The target was an integron gene cassette protein from Gammaproteobacteria.

Target sequence: MDTSVVFKTELFQPFLPEDSQVNPKVYGAELAYWLAKELAGQGIYTSYPEYEDWGWFIEFIVEDNEYWLCCGNFENEENMWKCFLKRHSKGLFKKTLAPLEPVIPLLNAVRLLLDETPEISSIEWSSEHDT

Starting nanobody, numbered sequentially along the chain: EVQLVESGGGQVETGGSLRLSCQASGSTSSIFIMAWFRQRPGKEREFVATINVKRDYTTYGSSVKGRFTISRDNAKSTVYLQMNSLKPEDTAVYYCYANWAQRFSWGQGTQVTVSS

Here is the predicted structure of the unmutated complex.
Amino acid sequence: MDTSVVFKTELFQPFLPEDSQVNPKVYGAELAYWLAKELAGQGIYTSYPEYEDWGWFIEFIVEDNEYWLCCGNFENEENMWKCFLKRHSKGLFKKTLAPLEPVIPLLNAVRLLLDETPEISSIEWSSEHDT
Amino acid sequence: EVQLVESGGGQVETGGSLRLSCQASGSTSSIFIMAWFRQRPGKEREFVATINVKRDYTTYGSSVKGRFTISRDNAKSTVYLQMNSLKPEDTAVYYCYANWAQRFSWGQGTQVTVSS
């Protein structure tokens, strides 16, 4: 199943300087906030954006399954962005990843949102593992 | 809740066309998204097409864009998948899918076989 997407847009240019970013050239705040707001408009409720030293994400929890939709700039390419799903471990001893089926509503909403946004182009989905 | 029933599958020659139907019943007014997925032999289930039934926006998987069309008949609570220019690699079980907020439902699937 395709759980990662790369796309091109000028919508999410950082408006704060490099020194305000989580790490040098690690962007994604603007994209994460946009995703959270637009997804809510489709009835898909996530956390407000959060960040770690590697990037930004929004959390989606359903039926005790926890997912992060991670997002940020793609490599050092100008105006290239990536979103990818991170599934958290669950169950006894935390050995089982959260299943893919409960997160399909989120993935469908993202597919439609990206495609219906005129400023977004070059949309490529893949099953590529966390890169 | 919501039940989905697919129909319209069958055997067709390469280059042919089929139209799949998925009829929704139950609490259908709450549905946001309807979609088609398929499972090819020995492969995992993959995305084919989706429609936002509130805004009539559609999107397609790259392997079917330009050949397949998803549409809806609001009066019949039905979505369709018009499949044109079929290829042997389109042979799969096609599943209807619907979700509303964080809940979802799958249909039972309908077999499509494209012969050379």
């Amino acid at each position: 199943m395709d759980t990662s997407v790369v796309f091109k847009t000028e919508l999410f240019q950082p408006f704060l300087p490099e020194d305000s970013q989580v790490n040098p050239k690690v962007y994604g705040a603007e994209l994460a906030y946009w995703l959270a707001k637009e997804l809510a408009g489709q009835g898909i409720y996530t956390s407000y954006p959060e960040y770690e030293d590697w990037g930004w994400f929004i959390e989606f929890i359903v039926e005790d399954n926890e997912y992060w939709l991670c997002c940020g700039n793609f490599e050092n390419e100008e105006n290239m962005w990536k979103c990818f799903l991170k599934r958290h471990s669950k169950g006894l001893f935390k050995k089982t990843l959260a299943p893919l089926e409960p997160v399909i509503p989120l993935l469908n909403a993202v597919r439609l949102l990206l495609d219906e946004t005129p400023e977004i182009s070059s949309i490529e989905w893949s099953s590529e593992h966390d890169t | 809740e919501v039940q989905l029933v697919e129909s319209g599958g069958g055997q067709v020659e390469t280059g042919g066309s089929l139209r799949l139907s998925c009829q929704a019943s139950g609490s259908t007014s709450s549905i946001f998204i309807m979609a088609w997925f398929r499972q090819r032999p020995g492969k995992e289930r993959e995305f084919v097409a989706t429609i936002n039934v509130k805004r009539d926006y559609t999107t397609y998987g790259s392997s079917v864009k330009g050949r397949f069309t998803i549409s809806r008949d609001n009066a019949k609570s039905t979505v369709y998948l018009q499949m044109n220019s079929l290829k042997p690699e389109d042979t799969a079980v096609y599943y209807c899918y619907a979700n509303w907020a964080q809940r979802f439902s799958w249909g039972q699937g309908t077999q499509v076989t494209v012969s050379s």

All structures and outcomes here were computed, not measured, with each effect judged from a predicted model of the interface.

The first step combined T50F in CDR2 with Y97Q and R103F in CDR3, and predicted binding was weaker. T50 had rested against the target's L112 and Y97 against its I104, while R103 had no consistent partner. The variant could not be placed reliably, so its contacts could not explain the loss. The starting design remained the baseline.

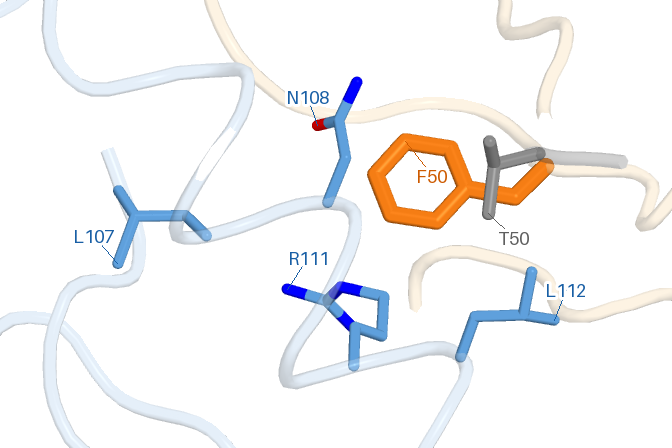
T50F is shown near the target's L107, N108, R111 and L112, with the old side chain gray, the new one orange and target residues blue. In every panel, a dashed line is a polar contact in that particular model; some don't hold up in repeat predictions, and the text doesn't count them.

I33V, in CDR1, left computed binding about the same. Isoleucine had touched the target's N108, A109 and L112, whereas the shorter valine only grazed N108 and L112. New contacts may have compensated, as the binder's F37 reached the target's M1 and Y57 hydrogen-bonded to its D115. The mutation was not kept.

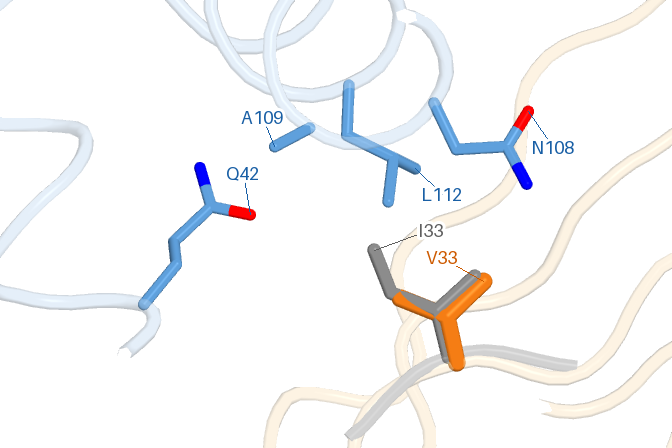
I33V is shown with the target's Q42, N108, A109 and L112.

With Y57S in CDR2, predicted affinity rose sharply. Tyrosine had simply leaned against the target's E116. Serine kept that contact and added a hydrogen bond, probably because its short side chain placed a hydroxyl where the carboxylate could accept it. This variant became the baseline.

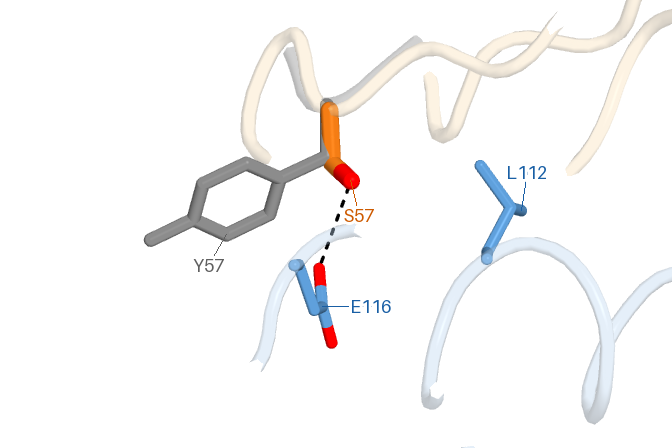
Y57S is shown beside the target's L112 and E116.

The next step made N52S in CDR2 and N99Q and F104Q in CDR3, and computed binding went up. S52 sat more firmly against the target's L112 than asparagine had. Q99 retained contact with the target's P105 and a hydrogen bond to N108, and added one to the P105 backbone. Q104 gave up phenylalanine's packing against the target's E101 and P102, but stayed on P105 and bonded to the E101 backbone. The binder's Q102 also reached the target's I44. The new backbone bonds plausibly helped, though no mutation was tested alone. All three were carried forward.

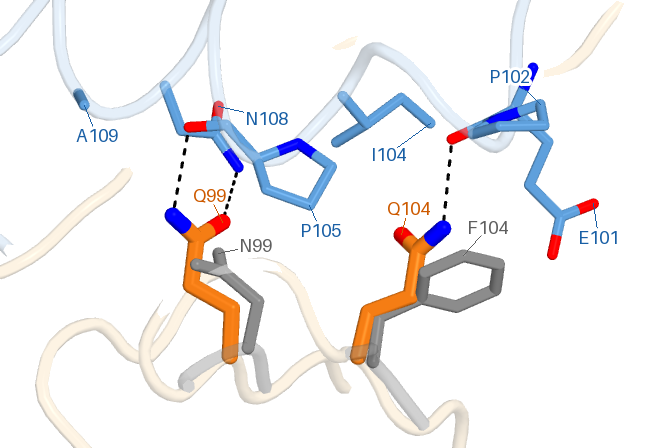
F104Q and N99Q are shown with the target's E101, P102, I104, P105, N108 and A109.

S30I in CDR1 and R55K in CDR2 together made predicted binding stronger. The contacts did not show why. Position 30 had no lasting partner before or after, lysine formed the same salt bridge to the target's E116 as arginine, and the binder's I33 lost contact with the target's N108. Both mutations entered the baseline.

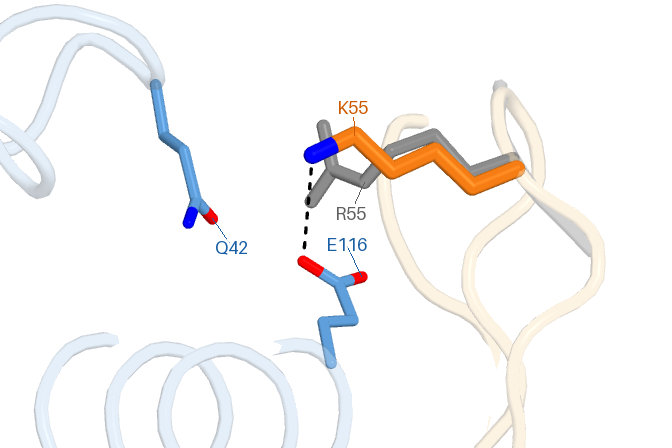
R55K is shown with the target's Q42 and E116.

Computed binding went down steeply with S52F. Like serine, phenylalanine lay against the target's L112, but the binder's T59 lost its hydrogen bond to the target's D115. The ring may have been too large for the space, shifting the rest of CDR2. S52 was retained.

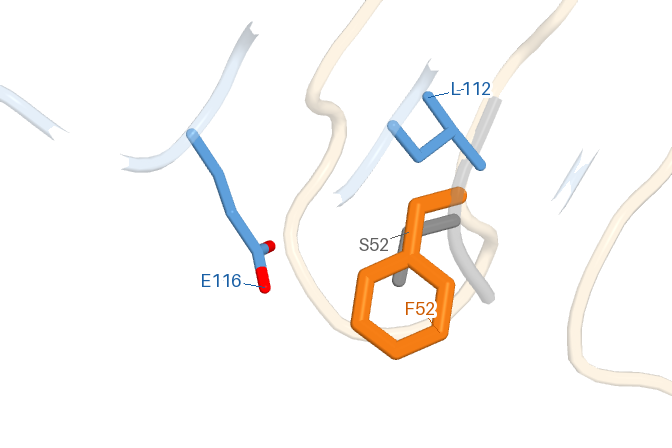
S52F is shown beside the target's L112 and E116.

T59E, also in CDR2, made predicted binding much weaker. Threonine had nestled among the target's R111, L112 and D115 and hydrogen-bonded to D115. The variant had no dependable modelled position, but a likely explanation was that glutamate removed the hydroxyl donor and brought a negative charge next to an aspartate. The baseline kept T59.

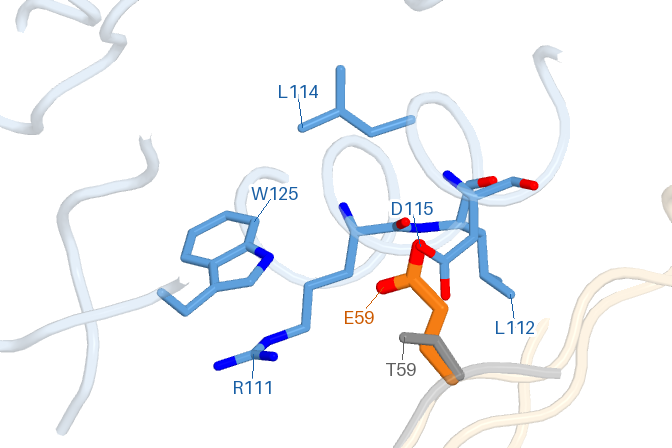
T59E, with the variant laid onto the earlier design's pose, is shown near the target's R111, L112, L114, D115 and W125.

When I33F was paired with Q104K, predicted affinity fell a long way. F33 added the target's Q42 and A109 to isoleucine's contact with L112. K104 stayed on the target's P105 and formed a salt bridge with E101, but lost glutamine's bond to the E101 backbone. Elsewhere, T50 gained a hydrogen bond to the target's N108 and S57 lost its packing against E116. An exposed salt bridge may have been a poor trade for the backbone bond, but the two mutations were not separated. Neither was adopted.

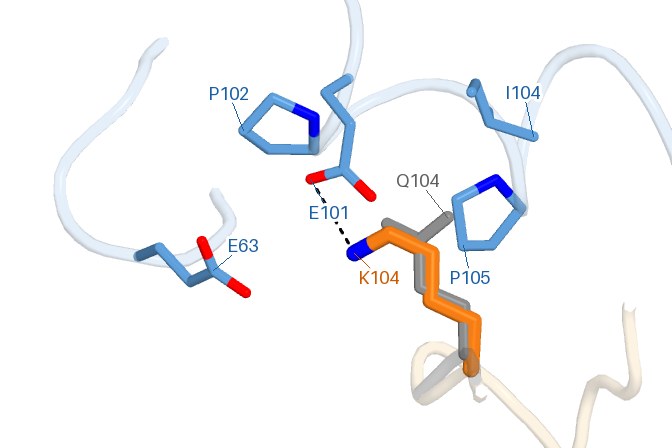
Q104K is shown with the target's E63, E101, P102, I104 and P105.

The following step combined F32Q and I33F in CDR1 with A101G in CDR3, and predicted binding was stronger. Q32 replaced a ring's contact with the target's Q42 by a hydrogen bond to its backbone. F33 lay on the target's L112, as isoleucine had, and G101 traded alanine's contact with the target's G43 for faint ones with Q42, G43, I44 and P105. T50 gained packing and a hydrogen bond with the target's N108, and F37 reached M1, while S52 loosened from L112 and W106 lost its bond to E101. All three mutations joined the baseline. Since I33F featured here too, Q104K became the likelier cause of the preceding drop.

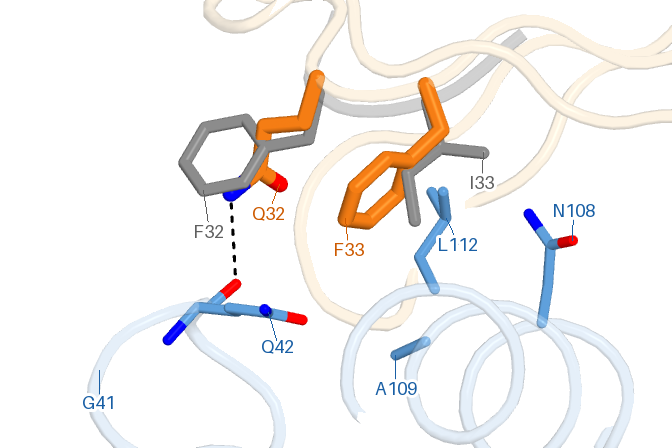
I33F and F32Q are shown with the target's G41, Q42, N108, A109 and L112.

T50Y with K55N sent computed binding far down. Tyrosine kept contact with the target's L112, reached R111 and hydrogen-bonded to D115, but abandoned threonine's bond to N108. The neutral N55 could not form lysine's salt bridge and only brushed the target's E116, which S57 also let go. Losing both links to E116 probably mattered, as may the added bulk at position 50. The baseline stood.

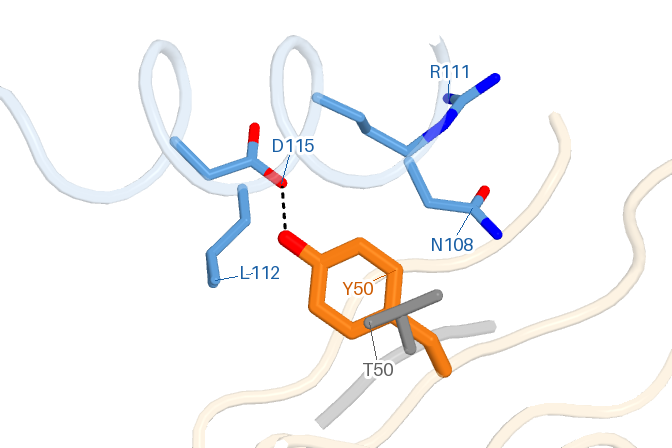
T50Y is shown with the target's N108, R111, L112 and D115.

Predicted binding was also much weaker with T50W and S57I. Tryptophan touched the target's L112 but lost N108. Isoleucine, having no hydroxyl, gave up the bond to the target's E116 and lay against L112 instead, while the binder's T59 lost its packing against L112 and D115. Two larger hydrophobic side chains seemed to crowd this patch at the expense of its polar contacts. Both were discarded.

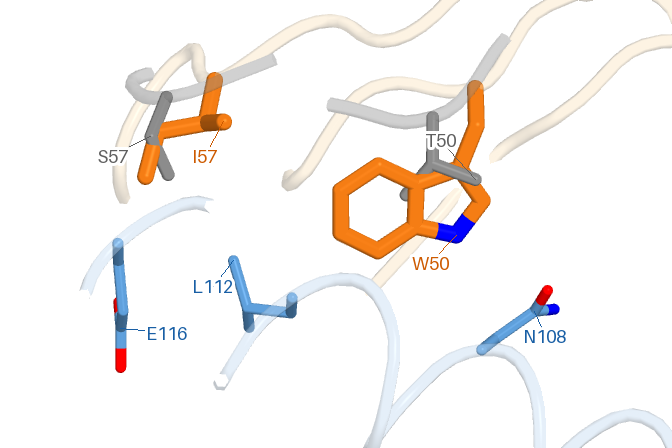
T50W and S57I are shown with the target's N108, L112 and E116.

For Q99W in CDR3, predicted affinity fell. Tryptophan covered the target's I44 and P105 but made neither of glutamine's hydrogen bonds, to N108 and the P105 backbone. The binder's F33 and S52 gained packing, while F37, T50 and S57 lost some. Extra hydrophobic surface apparently did not repay the missing bonds, and Q99 stayed.

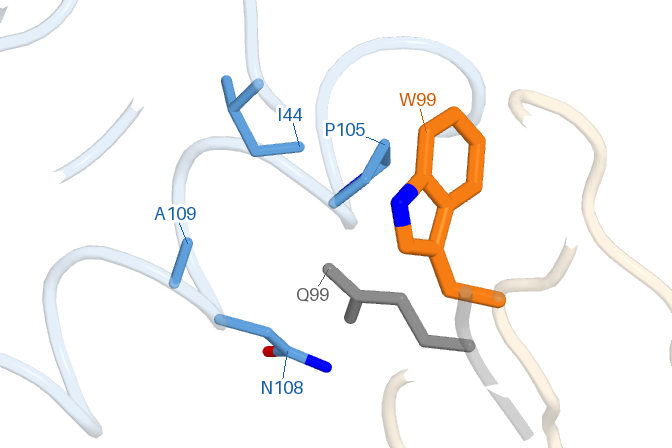
Q99W is shown with the target's I44, P105, N108 and A109.

S52A and Y97F together made no appreciable difference to computed binding. Alanine skimmed the target's L112 and E116 just as serine had, phenylalanine preserved tyrosine's contact with the target's I104, and F33 picked up A109. Neither hydroxyl appeared essential, which suggested that small size mattered at position 52 and the ring at 97. The baseline was unchanged.

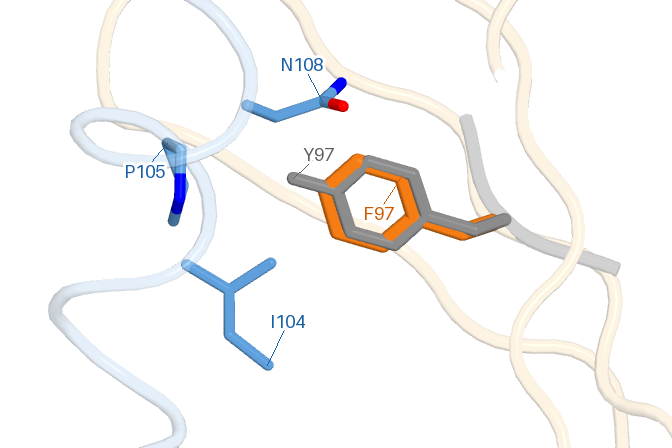
Y97F is shown beside the target's I104, P105 and N108.

With F33Q, T50Y and Q104V, computed binding went down heavily. Q33 left the target's L112 and bonded to the N108 backbone. Y50 again lost N108, this time bonding to the target's D115 and L112 backbone, and V104 kept P105 but lost the bond to the E101 backbone. The binder's S52 gained a bond to the target's E116, but K55 lost its salt bridge and T59 its contact with R111. The new hydrogen bonds did not appear to make up for the displaced contacts, and none of the mutations was kept.

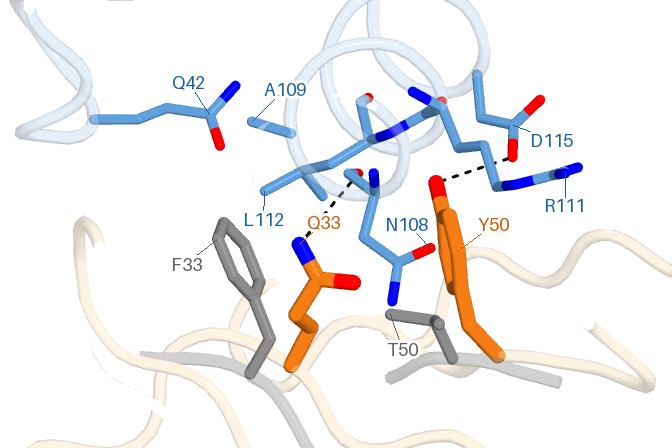
T50Y and F33Q are shown with the target's Q42, N108, A109, R111, L112 and D115.

Q32H, F33Y and G101V made predicted binding far weaker. Histidine lost glutamine's bond to the target's Q42 backbone and scarcely met that residue. Y33 stayed on the target's L112, added A109 and hydrogen-bonded to Q42, while V101, much like glycine, made only glancing contacts with the target's G43, I44 and P105. The lost backbone bond or valine's branching may have been costly, but the contacts hardly explained so large a drop. The baseline was retained.

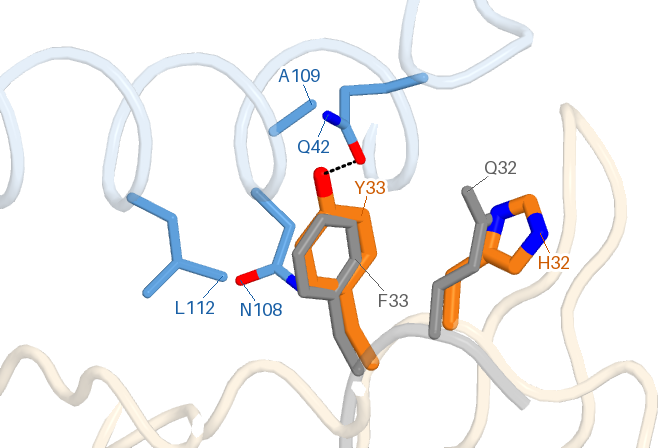
F33Y and Q32H are shown with the target's Q42, N108, A109 and L112.

Predicted affinity fell sharply when K55W, S57A and Y97V were made together. W55 lost the salt bridge to the target's E116 and found no regular partner, and A57 touched E116 without bonding to it. V97 no longer reached the target's I104, and T50 came away from N108. With contacts lost at both ends of the site, no single cause could be assigned, and the variant was set aside.

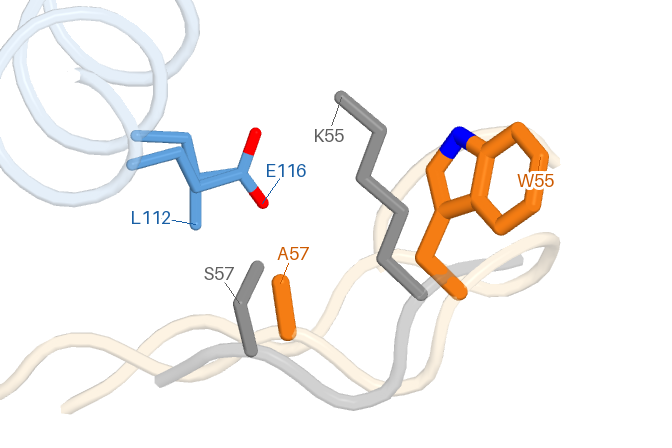
S57A and K55W are shown with the target's L112 and E116.

G101A, which restored the starting residue, left predicted affinity essentially level. Alanine settled against the target's G43 in place of glycine's faint contacts with Q42, G43, I44 and P105. This suggested that the earlier gain with A101G had owed more to the accompanying F32Q and I33F. The baseline kept glycine.

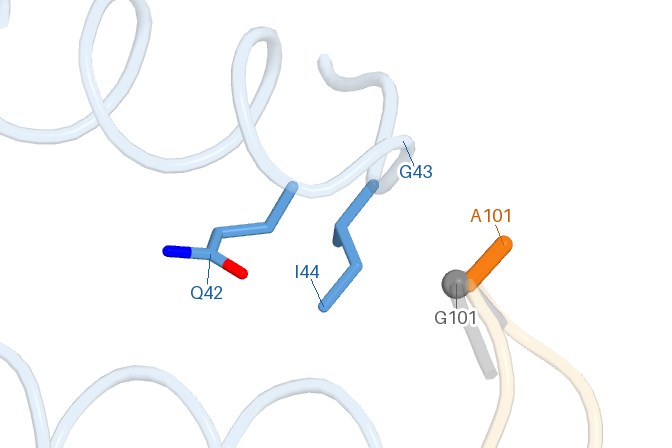
G101A is shown with the target's Q42, G43 and I44.

I51R in CDR2 with Y97D made predicted binding much weaker. Isoleucine had had no consistent target contact, and arginine only grazed the target's L112. Aspartate replaced the ring against the target's I104 with marginal contacts to I104 and N108. T50 lost the target's N108, and Q99 its bond to the P105 backbone. A short, charged side chain probably suited the hydrophobic I104 poorly, though R51 may also have disturbed CDR2. Neither mutation was kept.

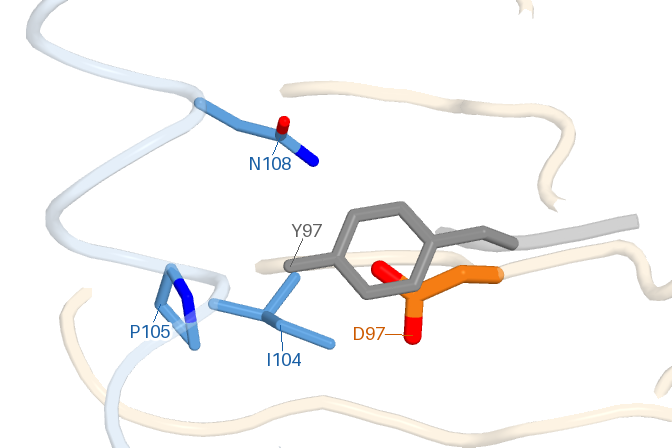
Y97D is shown beside the target's I104, P105 and N108.

The best design overall carried S30I, F32Q, I33F, N52S, R55K, Y57S, N99Q, A101G and F104Q. Its predicted binding was far stronger than that of the starting nanobody, and its interface was modelled with confidence.

Final sequence: EVQLVESGGGQVETGGSLRLSCQASGSTSIIQFMAWFRQRPGKEREFVATISVKKDSTTYGSSVKGRFTISRDNAKSTVYLQMNSLKPEDTAVYYCYAQWGQRQSWGQGTQVTVSS

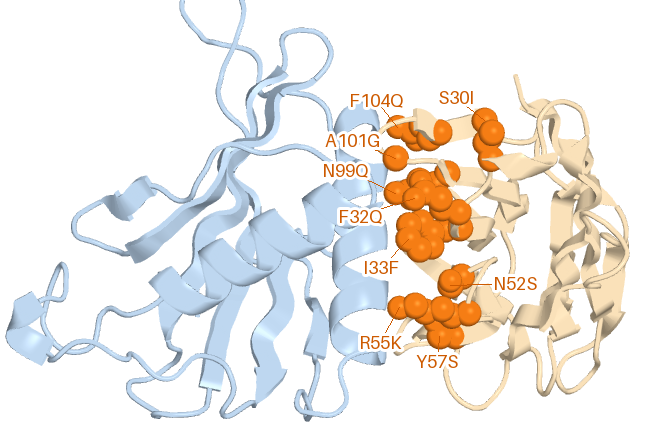
The whole final complex is shown with the target pale blue, the binder pale orange and the side chains that differ from the start as orange spheres.

The predictions favored a binder that covered the target's helical face from E101 to E116, shielding its hydrophobic residues and hydrogen-bonding around them. At the acidic end, they favored serine at binder position 57 and a positive residue at 55 for the target's E116, and threonine at 59 for D115. Y57S and T59E gave the clearest evidence, each having been tested alone. Around the target's L112, the preferred arrangement was a hydrophobic residue at 33, a small one at 52, and threonine at 50, which also bonded to N108.

Toward the other end, the models favored an aromatic ring at 97 against the target's I104, supported by framework residues F37 and W106. The framework's F47 met the target's R111, and R45 formed a salt bridge with E101. Glutamines at 32, 99, 102 and 104 bonded to the target's backbone at Q42, P105, Y45 and E101, respectively, and binder position 101 accepted glycine or alanine.

The predictions argued against a negative charge at 59, a bulky ring at 52 and tryptophan at 99. Aromatics at 50, loss of the charge at 55, loss of the ring at 97 and replacement of Q32 or Q104 also accompanied weaker computed binding, though only alongside other mutations. In general, the models disfavored trading an established hydrogen bond for more bulk.